A tryptophan on a loop of the target, a DUF6869 domain-containing protein from the PVC group of bacteria, offers its broad indole ring to both chains of the antibody Fv examined here. All structures and binding effects below are predicted by computation, and none has been measured.

Target sequence: MENANQIKKVSTLVDAWFAGEHTMFDSCTEEPEIAWQAILEISQRDLTDEQRALLAGGPLETLLSWHGGSFIDRVVDEAKRSPRFRHLLGGVWRQDMPEEIWERIIKLRKDVW

Starting Fv: VH: EVQLVESGGGLVQPGGSLRLSCAASGFFLSLIYMSWVRQAPGKGLEWVSVIRYGGSSSYADSVKGRFTISRHNSKNTLYLQMNSLRAEDTAVYYCARVLLGMDVWGQGTTVTVSS VL: DIVMTQSPSFLSASVGDRVTITCRASQGIIYDLAWYQQKPGKAPKLLIYAASKRLSGVPSRFSGSGSGTEFTLTISSLQPEDFATYYCQQDYDDMPLTFGQGTKLEIK

The two are predicted to dock like this:
């Protein structure tokens, strides 16, 4: 459950992302729970192919690269629950992810895109 | 209208240095991956370097230690600093946006390394 | 590095022909493969990403298929403007963005 301050932070981040004004990089690395909520909200919107690629290859990939251990179970669960979220994973590169994290992502990617 | 425009190419002696620029418009280059790709006369495409969303970078073995990719986010400009140039670095250098593949390319700038 | 090998290196064909260009990766890359077209004196142009997805504005006569290590680009009915050099490129995670050596497609 988020307090009013966290809800406002997420909403602000989502709005800024759609405006093209901010990267979410610092949020993904330093405030990963806020970034996760923003990624979830954005992923549920009706995105163009370019917007989906931007979300996947920037914020989502960064969250997994820096905090994969903390988020991989949630990513897997959301991909099973949401076809839109599962589709998003097709744009995620491995970067420096540990093999066990990447193998779980690859398994999800094989069935979609 | 997404555009990339390279500049800074020219003739340089072996061992010399050169800095290429790539001005981006229609998108913010800090939101995505950007890459340099080169093509020697009569040859195929060779990837040179990439700078990632978060600013980390990778290089082809042939240029590692001699070339540095960088960006200036407020100028929306990508750079390639090329040091210790060799004859085999002679090529047209392209910058490219990496999103749905390399979906936007500049028209290239020519680097000639010759005595 | 993942080595990308195209075949044939050179292809001569006539307008209206169906042509196929293949690309082999030295290790599995799932579907992380793109196809580019390049005409003399011009920058490359993306045709296909993710092995089979056509970029907006690319004619439907271009199609891509394959996964793992074997990929094909097919032009179903060759047009005069299709004579060019074609490159495949892998963009699999963590690895250098390597190109195939190219396939030059010329008028017969």
């Amino acid at each position: 459950m988020e307090n009013a301050n966290q809800i406002k932070k997420v909403s602000t981040l989502v709005d800024a992302w759609f405006a093209g004004e901010h990267t979410m990089f610092d949020s993904c690395t330093e405030e990963p729970e806020i970034a996760w909520q923003a990624i979830l909200e954005i992923s549920q919107r009706d995105l163009t192919d370019e917007q989906r690629a931007l979300l996947a290859g920037g914020p989502l990939e960064t969250l997994l690269s820096w905090h994969g251990g903390s988020f991989i179970d949630r990513v897997v669960d959301e991909a099973k629950r949401s076809p839109r979220f599962r589709h998003l994973l097709g744009g995620v590169w491995r970067q420096d992810m540990p093999e066990e994290i990447w193998e779980r992502i690859i398994k999800l990617r094989k069935d979609v895109w | 209208e997404v555009q990339l425009v390279e500049s800074g190419g020219g003739l340089v002696q072996p061992g010399g240095s050169l800095r290429l620029s790539c001005a981006a418009s229609g998108f913010f280059l800090s939101l995505i991956y950007m890459s340099w790709v080169r093509q020697a006369p009569g040859k195929g495409l060779e990837w040179v370097s990439v700078i990632r969303y978060g600013g980390s970078s990778s290089y082809a073995d042939s240029v590692k230690g001699r070339f540095t990719i960088s960006r200036h986010n407020s100028k929306n400009t990508l750079y390639l600093q090329m040091n210790s140039l060799r004859a085999e670095d002679t090529a047209v250098y392209y910058c490219a946006r990496v999103l749905l593949g390399m979906d936007v390319w500049g028209q290239g700038t020519t680097v000639t390394v010759s005595s | 590095d993942i080595v990308m090998t195209q075949s044939p290196s050179f292809l001569s064909a006539s307008v209206g022909d169906r042509v196929t260009i293949t690309c082999r990766a030295s290790q599995g890359i799932i579907y992380d493969l793109a196809w580019y077209q390049q005409k003399p004196g011009k920058a490359p142009k993306l045709l296909i990403y993710a092995a089979s997805k056509r970029l907006s504005g690319v004619p439907s006569r271009f199609s891509g298929s394959g996964s793992g290590t074997e990929f094909t680009l097919t032009i179903s009915s060759l047009q005069p403007e299709d004579f060019a050099t074609y490159y495949c490129q892998q963009d699999y995670d963590d690895m250098p963005l390597t190109f195939g050596q190219g396939t030059k497609l010329e008028i017969k």

Heavy- and light-chain residues carry the prefixes H: and L:, and target residues carry none. Numbering is sequential along each chain. The tryptophan is Trp93, and the site around it is largely helical. Each step mutates the current lead, initially the starting Fv, and is compared with it.

Step 1 combines H:Y33K + H:L100S + H:D103G. H:Tyr33 hydrogen-bonds to Glu61 and Gln95 and lies against Trp93, H:Leu100 rests on Asp49, and H:Asp103 sits near the like-charged Glu50. The set is predicted to be harmless but brings no gain, and is not kept. The lysine forms a salt bridge with Glu61 and contacts Gly57 and Trp93, the serine only grazes Ala53, and the glycine removes the charge near Glu50. Better electrostatics may offset lost packing.

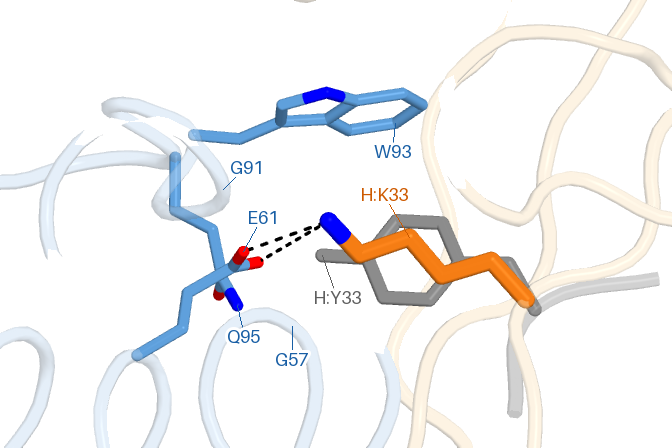
H:Y33K near Gly57, Glu61, Trp93 and Gln95, with the old side chain gray, the new one orange and target residues blue. Only one of the repeated predictions is pictured each time, with dashes for its possible hydrogen bonds; the text counts only contacts that most of the models share.

Step 2, H:S57T, alters a CDR-H2 serine that has no lasting contact with the target. The predicted effect is neutral, and the lead stands. Threonine makes no contact either, so its extra methyl group probably has nothing to act on.

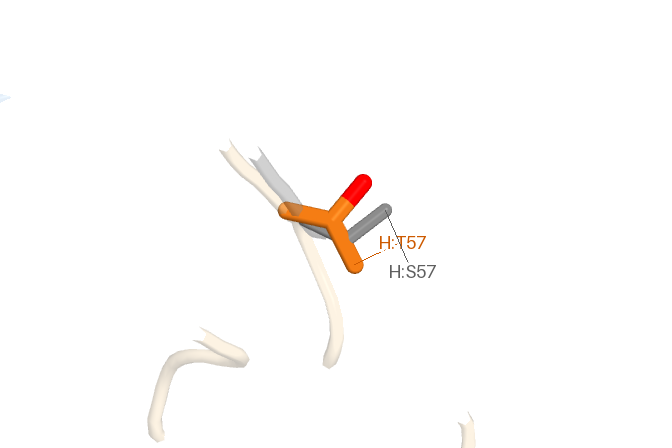
H:S57T, with no target residue close enough to draw.

In step 3, L:D91S replaces a CDR-L3 aspartate that lies against Trp93 and makes a backbone hydrogen bond to it. The mutation is predicted to stabilize the complex and enters the lead. Serine keeps the packing without the hydrogen bond, and L:Met95 now reaches Trp93 too. A small neutral group is probably easier than a carboxylate to bury beside the indole.

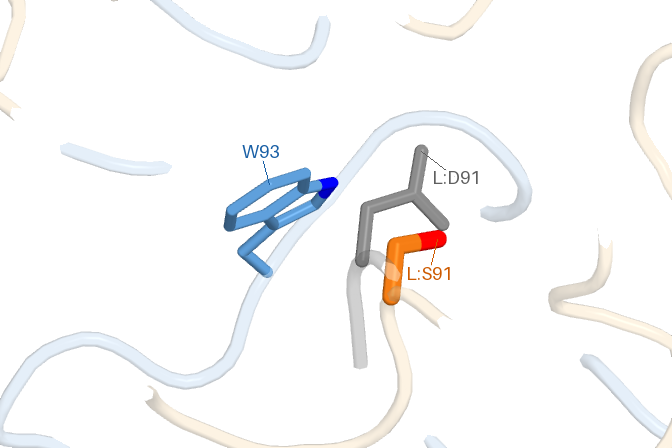
L:D91S beside Trp93.

Step 4 is H:F28D + H:R52F + L:I30L. H:Phe28 contacts Gly20, H:Arg52 leans on Gln95, and L:Ile30 lies along Arg109 and Lys110. Together they are predicted to be harmful and are dropped. The aspartate hydrogen-bonds to His22, the phenylalanine meets Trp93 and Gln95, and the leucine retains only Arg109. Lost packing at Gly20 or Lys110 may outweigh the new contacts, but no single mutation can be blamed.

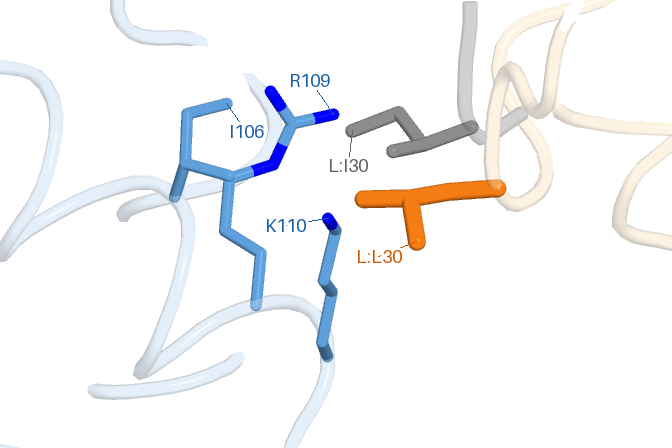
L:I30L with Ile106, Arg109 and Lys110.

Step 5 introduces H:Y53P in CDR-H2, where the tyrosine hydrogen-bonds to the Phe25 backbone and covers Phe25, Gly58, Pro59 and Thr62. The complex is predicted to be destabilized, so tyrosine stays. Proline merely brushes Gly57. Glycine leaves a helix surface open to a flat ring, and proline probably lacks the reach to cover it.

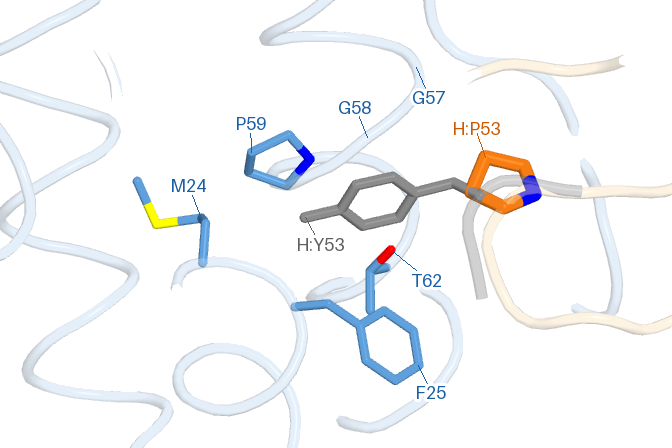
H:Y53P facing Phe25, Gly57, Gly58, Pro59 and Thr62.

Step 6 takes H:L100S alone, replacing a CDR-H3 leucine that rests on Asp49 and Ala53. It is predicted to be very harmful and is discarded. Serine hardly reaches Ala53, and hydrogen bonds from L:Lys53 to His87 and from L:Asp93 to Trp102 disappear. The leucine's bulk may help seat both chains. In step 1, the accompanying mutations or the earlier background may have masked its loss.

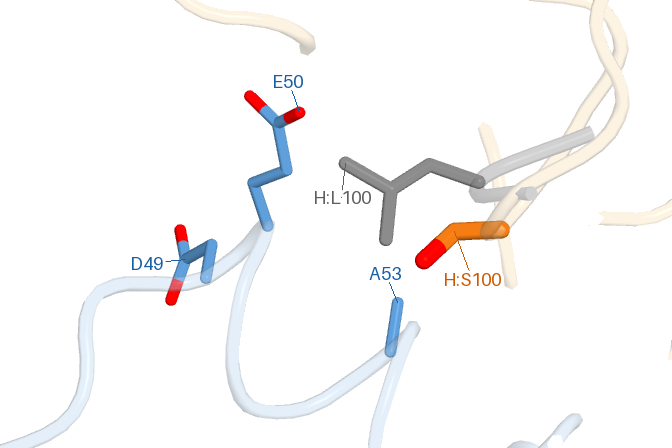
H:L100S near Asp49, Glu50 and Ala53.

Step 7 pairs H:Y53R + L:S91L, changing the tyrosine over Phe25 and Pro59 and the serine against Trp93. A large destabilization is predicted, and neither is retained. Arginine still touches Phe25 and Gly58, bonds to the Gly57 backbone and forms a salt bridge with Glu61, but gives up Pro59, Thr62 and the Phe25 hydrogen bond. Leucine remains on Trp93. The ion pair may be a poor substitute for the ring, though crowding by the leucine could also contribute.

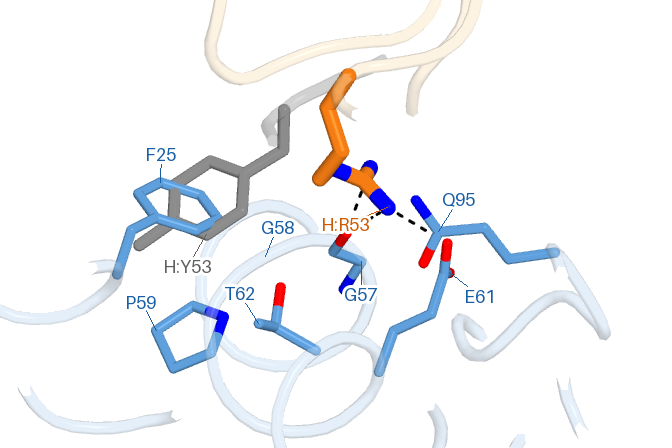
H:Y53R among Phe25, Gly57, Gly58, Pro59 and Glu61.

Step 8 makes H:R52N + L:Y31D + L:D94P. H:Arg52 contacts Gln95, L:Tyr31 lies on Arg109 and Val112 while bonding to the Arg109 backbone, and L:Asp94 grazes Gln95. The combination is predicted to be helpful and becomes the current lead. L:Asp31 forms a salt bridge with Arg109 and a hydrogen bond to Trp113, and L:Pro94 settles on Trp93 as L:Met95 leaves it. H:Asn52 makes little contact, but H:Ser56 and H:Ser58 now hydrogen-bond to Asp96 and Gln95, respectively. Charge pairing and a nonpolar ring beside the indole are both plausible contributors.

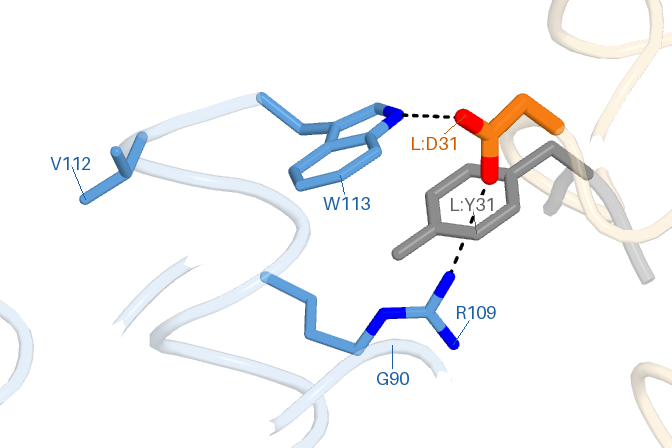
L:Y31D with Arg109, Val112 and Trp113.

In step 9, L:D31Y + L:L97Y replaces the aspartate paired with Arg109 and a leucine lying against Trp93. The pair is predicted to destabilize the complex severely and is set aside. L:Tyr31 rests on Arg109 and Trp113 with no salt bridge, and L:Tyr97 contacts Trp93 while L:Pro94 loses it. Earlier leads accommodate L:Tyr31, so crowding at Trp93 may add to the cost of the lost charge.

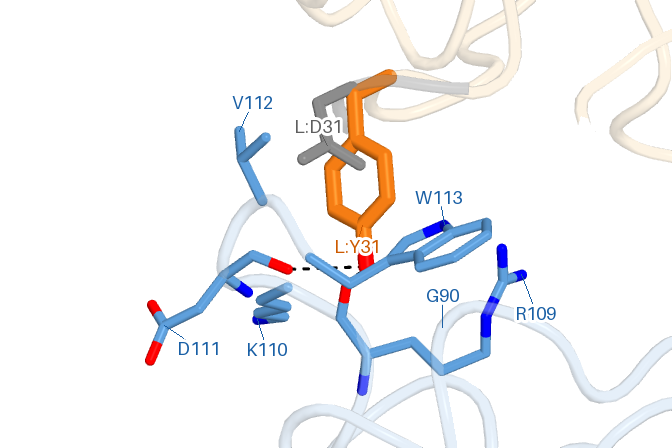
L:D31Y with Arg109, Lys110 and Trp113.

Step 10 is H:I32N + L:D32H, where the isoleucine meets Leu54 and the aspartate forms a salt bridge with Arg109. These mutations are predicted to be harmless, without benefit, and the lead is unchanged. Both new side chains make only glancing contact, and L:Tyr92 leaves Ile106. The contacts do not readily explain this tolerance, although L:Asp31 may suffice to pair with Arg109.

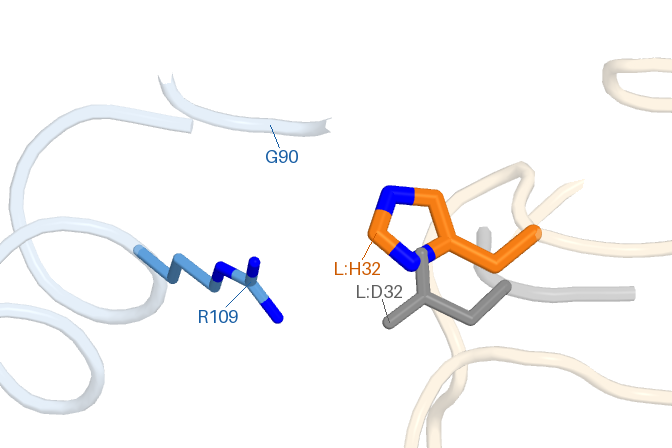
L:D32H near Gly90 and Arg109.

Step 11, L:Y92V, shortens the CDR-L3 side chain that lies on Ile106. The prediction is that it is harmful, and it is not adopted. Valine scarcely reaches Ile106 or Trp93. Reduced nonpolar coverage is a likely cause, though step 10 loses the Ile106 contact at no net cost, so the ring may also support its own loop.

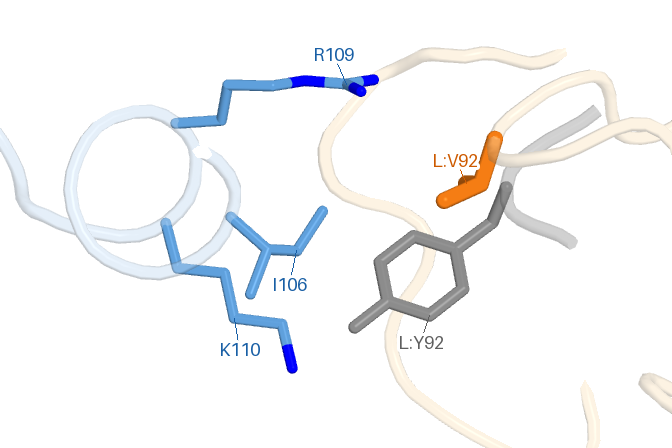
L:Y92V near Ile106, Arg109 and Lys110.

Step 12 applies L:R54L to a CDR-L2 arginine with no persistent target contact. Predicted stability is essentially unchanged, and arginine stays. Leucine is likewise out of contact, which probably explains the indifference.

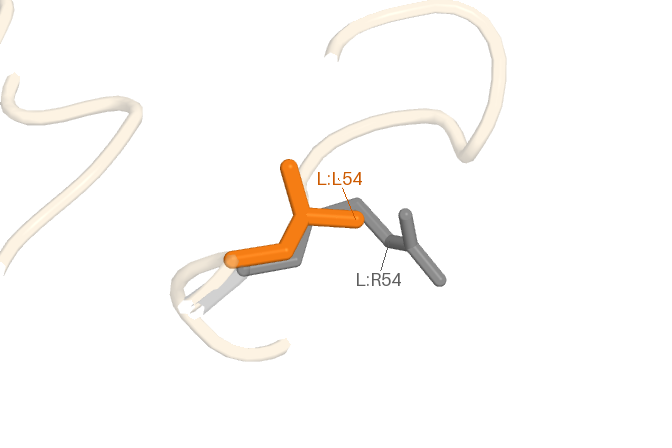
L:R54L, with no target residue within drawing range.

Step 13 joins H:I32L + H:S56T. The isoleucine contacts Leu54, and the serine hydrogen-bonds to Asp96. The pair is predicted to stabilize the complex and is carried forward. Leucine remains on Leu54, threonine only skims Gln95 and Asp96, and the bond from H:Ser58 to Gln95 is lost. A better fit at Leu54 is conceivable, but the contacts do not account for the gain.

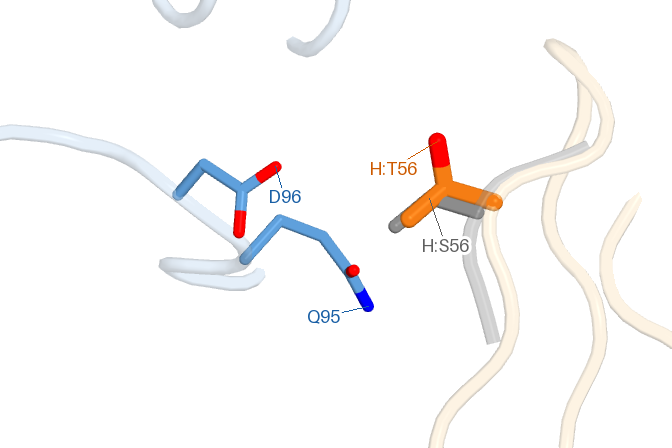
H:S56T beside Gln95 and Asp96.

In step 14, L:I30H changes the CDR-L1 isoleucine lying along Arg109 and Lys110. It is predicted to be harmful, and isoleucine is retained. Histidine keeps both contacts and bonds to the Arg109 backbone, but the neighboring L:Asp31 loses its salt bridge. The imidazole may disturb that pairing, and may suit the aliphatic stems of these basic residues less well.

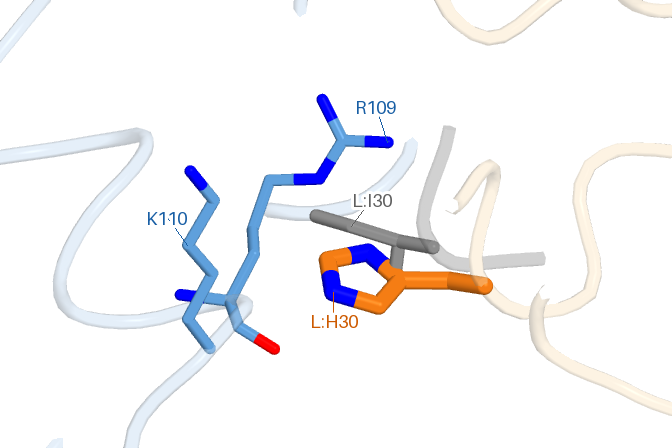
L:I30H against Arg109 and Lys110.

Step 15 combines H:V50I + H:Y53H + L:L97K. H:Val50 grazes Trp93, H:Tyr53 covers Phe25, Gly58 and Pro59, and L:Leu97 rests on Trp93. The set is predicted to be strongly harmful and is rejected. No reliable binding geometry emerges, so new contacts cannot be assigned. A charge beside the indole and a smaller ring at H:53 are possible causes.

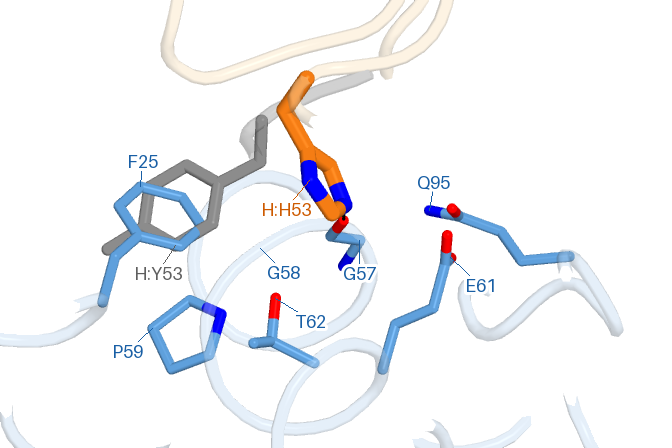
H:Y53H with Phe25, Gly58, Pro59 and Glu61.

Step 16 is H:Y33F + H:Y53R + L:K53M. H:Tyr33 bonds to Glu61 and contacts Trp93, H:Tyr53 covers the Phe25 patch, and L:Lys53, though close to Arg52, pairs with Asp49 and bonds to His87. The complex is predicted to be greatly destabilized, and the lead stands. Phenylalanine contacts only Gln95, and methionine only His87. Arginine engages Glu61, Gly57 and Thr62 but abandons Phe25 and Pro59. As in step 7, its salt bridge apparently cannot make up for the accompanying losses.

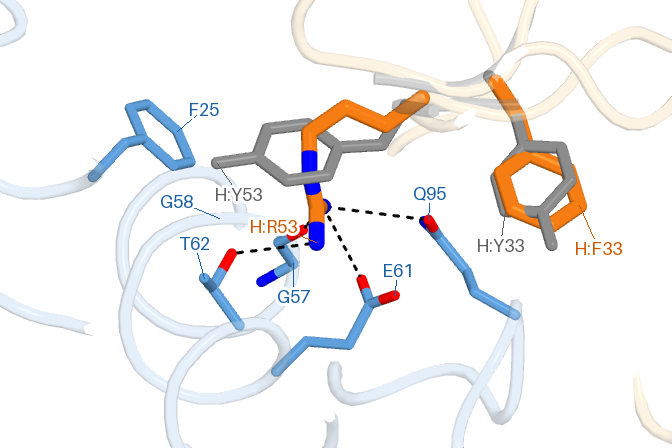
H:Y53R and H:Y33F near Phe25, Gly57, Glu61, Thr62 and Gln95, with the previous binder superposed on the new pose.

The best design is the lead from step 13, carrying H:I32L + H:R52N + H:S56T + L:Y31D + L:D91S + L:D94P. Its complex is predicted to be much more stable than the starting one, with a confidently modeled interface.

Final Fv: VH: EVQLVESGGGLVQPGGSLRLSCAASGFFLSLLYMSWVRQAPGKGLEWVSVINYGGTSSYADSVKGRFTISRHNSKNTLYLQMNSLRAEDTAVYYCARVLLGMDVWGQGTTVTVSS VL: DIVMTQSPSFLSASVGDRVTITCRASQGIIDDLAWYQQKPGKAPKLLIYAASKRLSGVPSRFSGSGSGTEFTLTISSLQPEDFATYYCQQSYDPMPLTFGQGTKLEIK

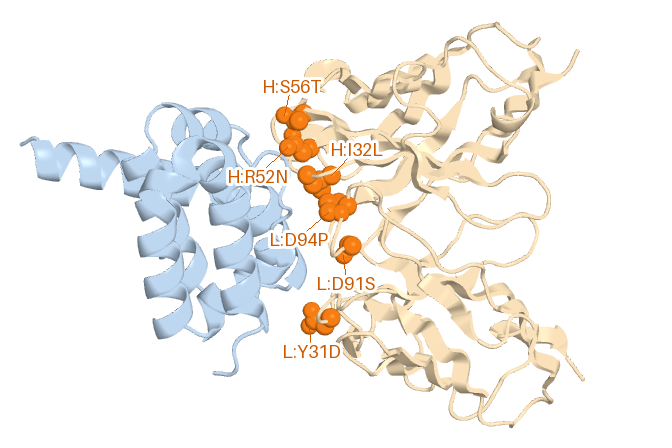
The final complex, with the target pale blue, the binder pale orange and side chains that differ from the start as orange spheres.

The predictions favor compact, uncharged residues around Trp93: serine at L:91, and proline at L:94 and leucine at L:97, although the latter pair is never varied singly. They favor tyrosine at H:53 over Phe25, Gly58 and Pro59, leucine at H:100 against Asp49 and Glu50, and tyrosine at L:92 beside Ile106. Arg109 appears best served by isoleucine at L:30 with an acid at L:31. The final model also places H:Leu32 and H:Leu99 on Leu54, and matches Glu61, Glu50 and Asp49 with H:Tyr33, H:Arg97 and L:Lys53, respectively.

The predictions disfavor shrinking H:Leu100 or L:Tyr92, and every variant that replaces H:Tyr53 fares worse. Added bulk or charge near Trp93 calls for caution, while changes at the noncontacting H:57 and L:54 offer little. A new hydrogen bond or salt bridge is no assurance of a predicted gain when it displaces existing packing or ion pairs.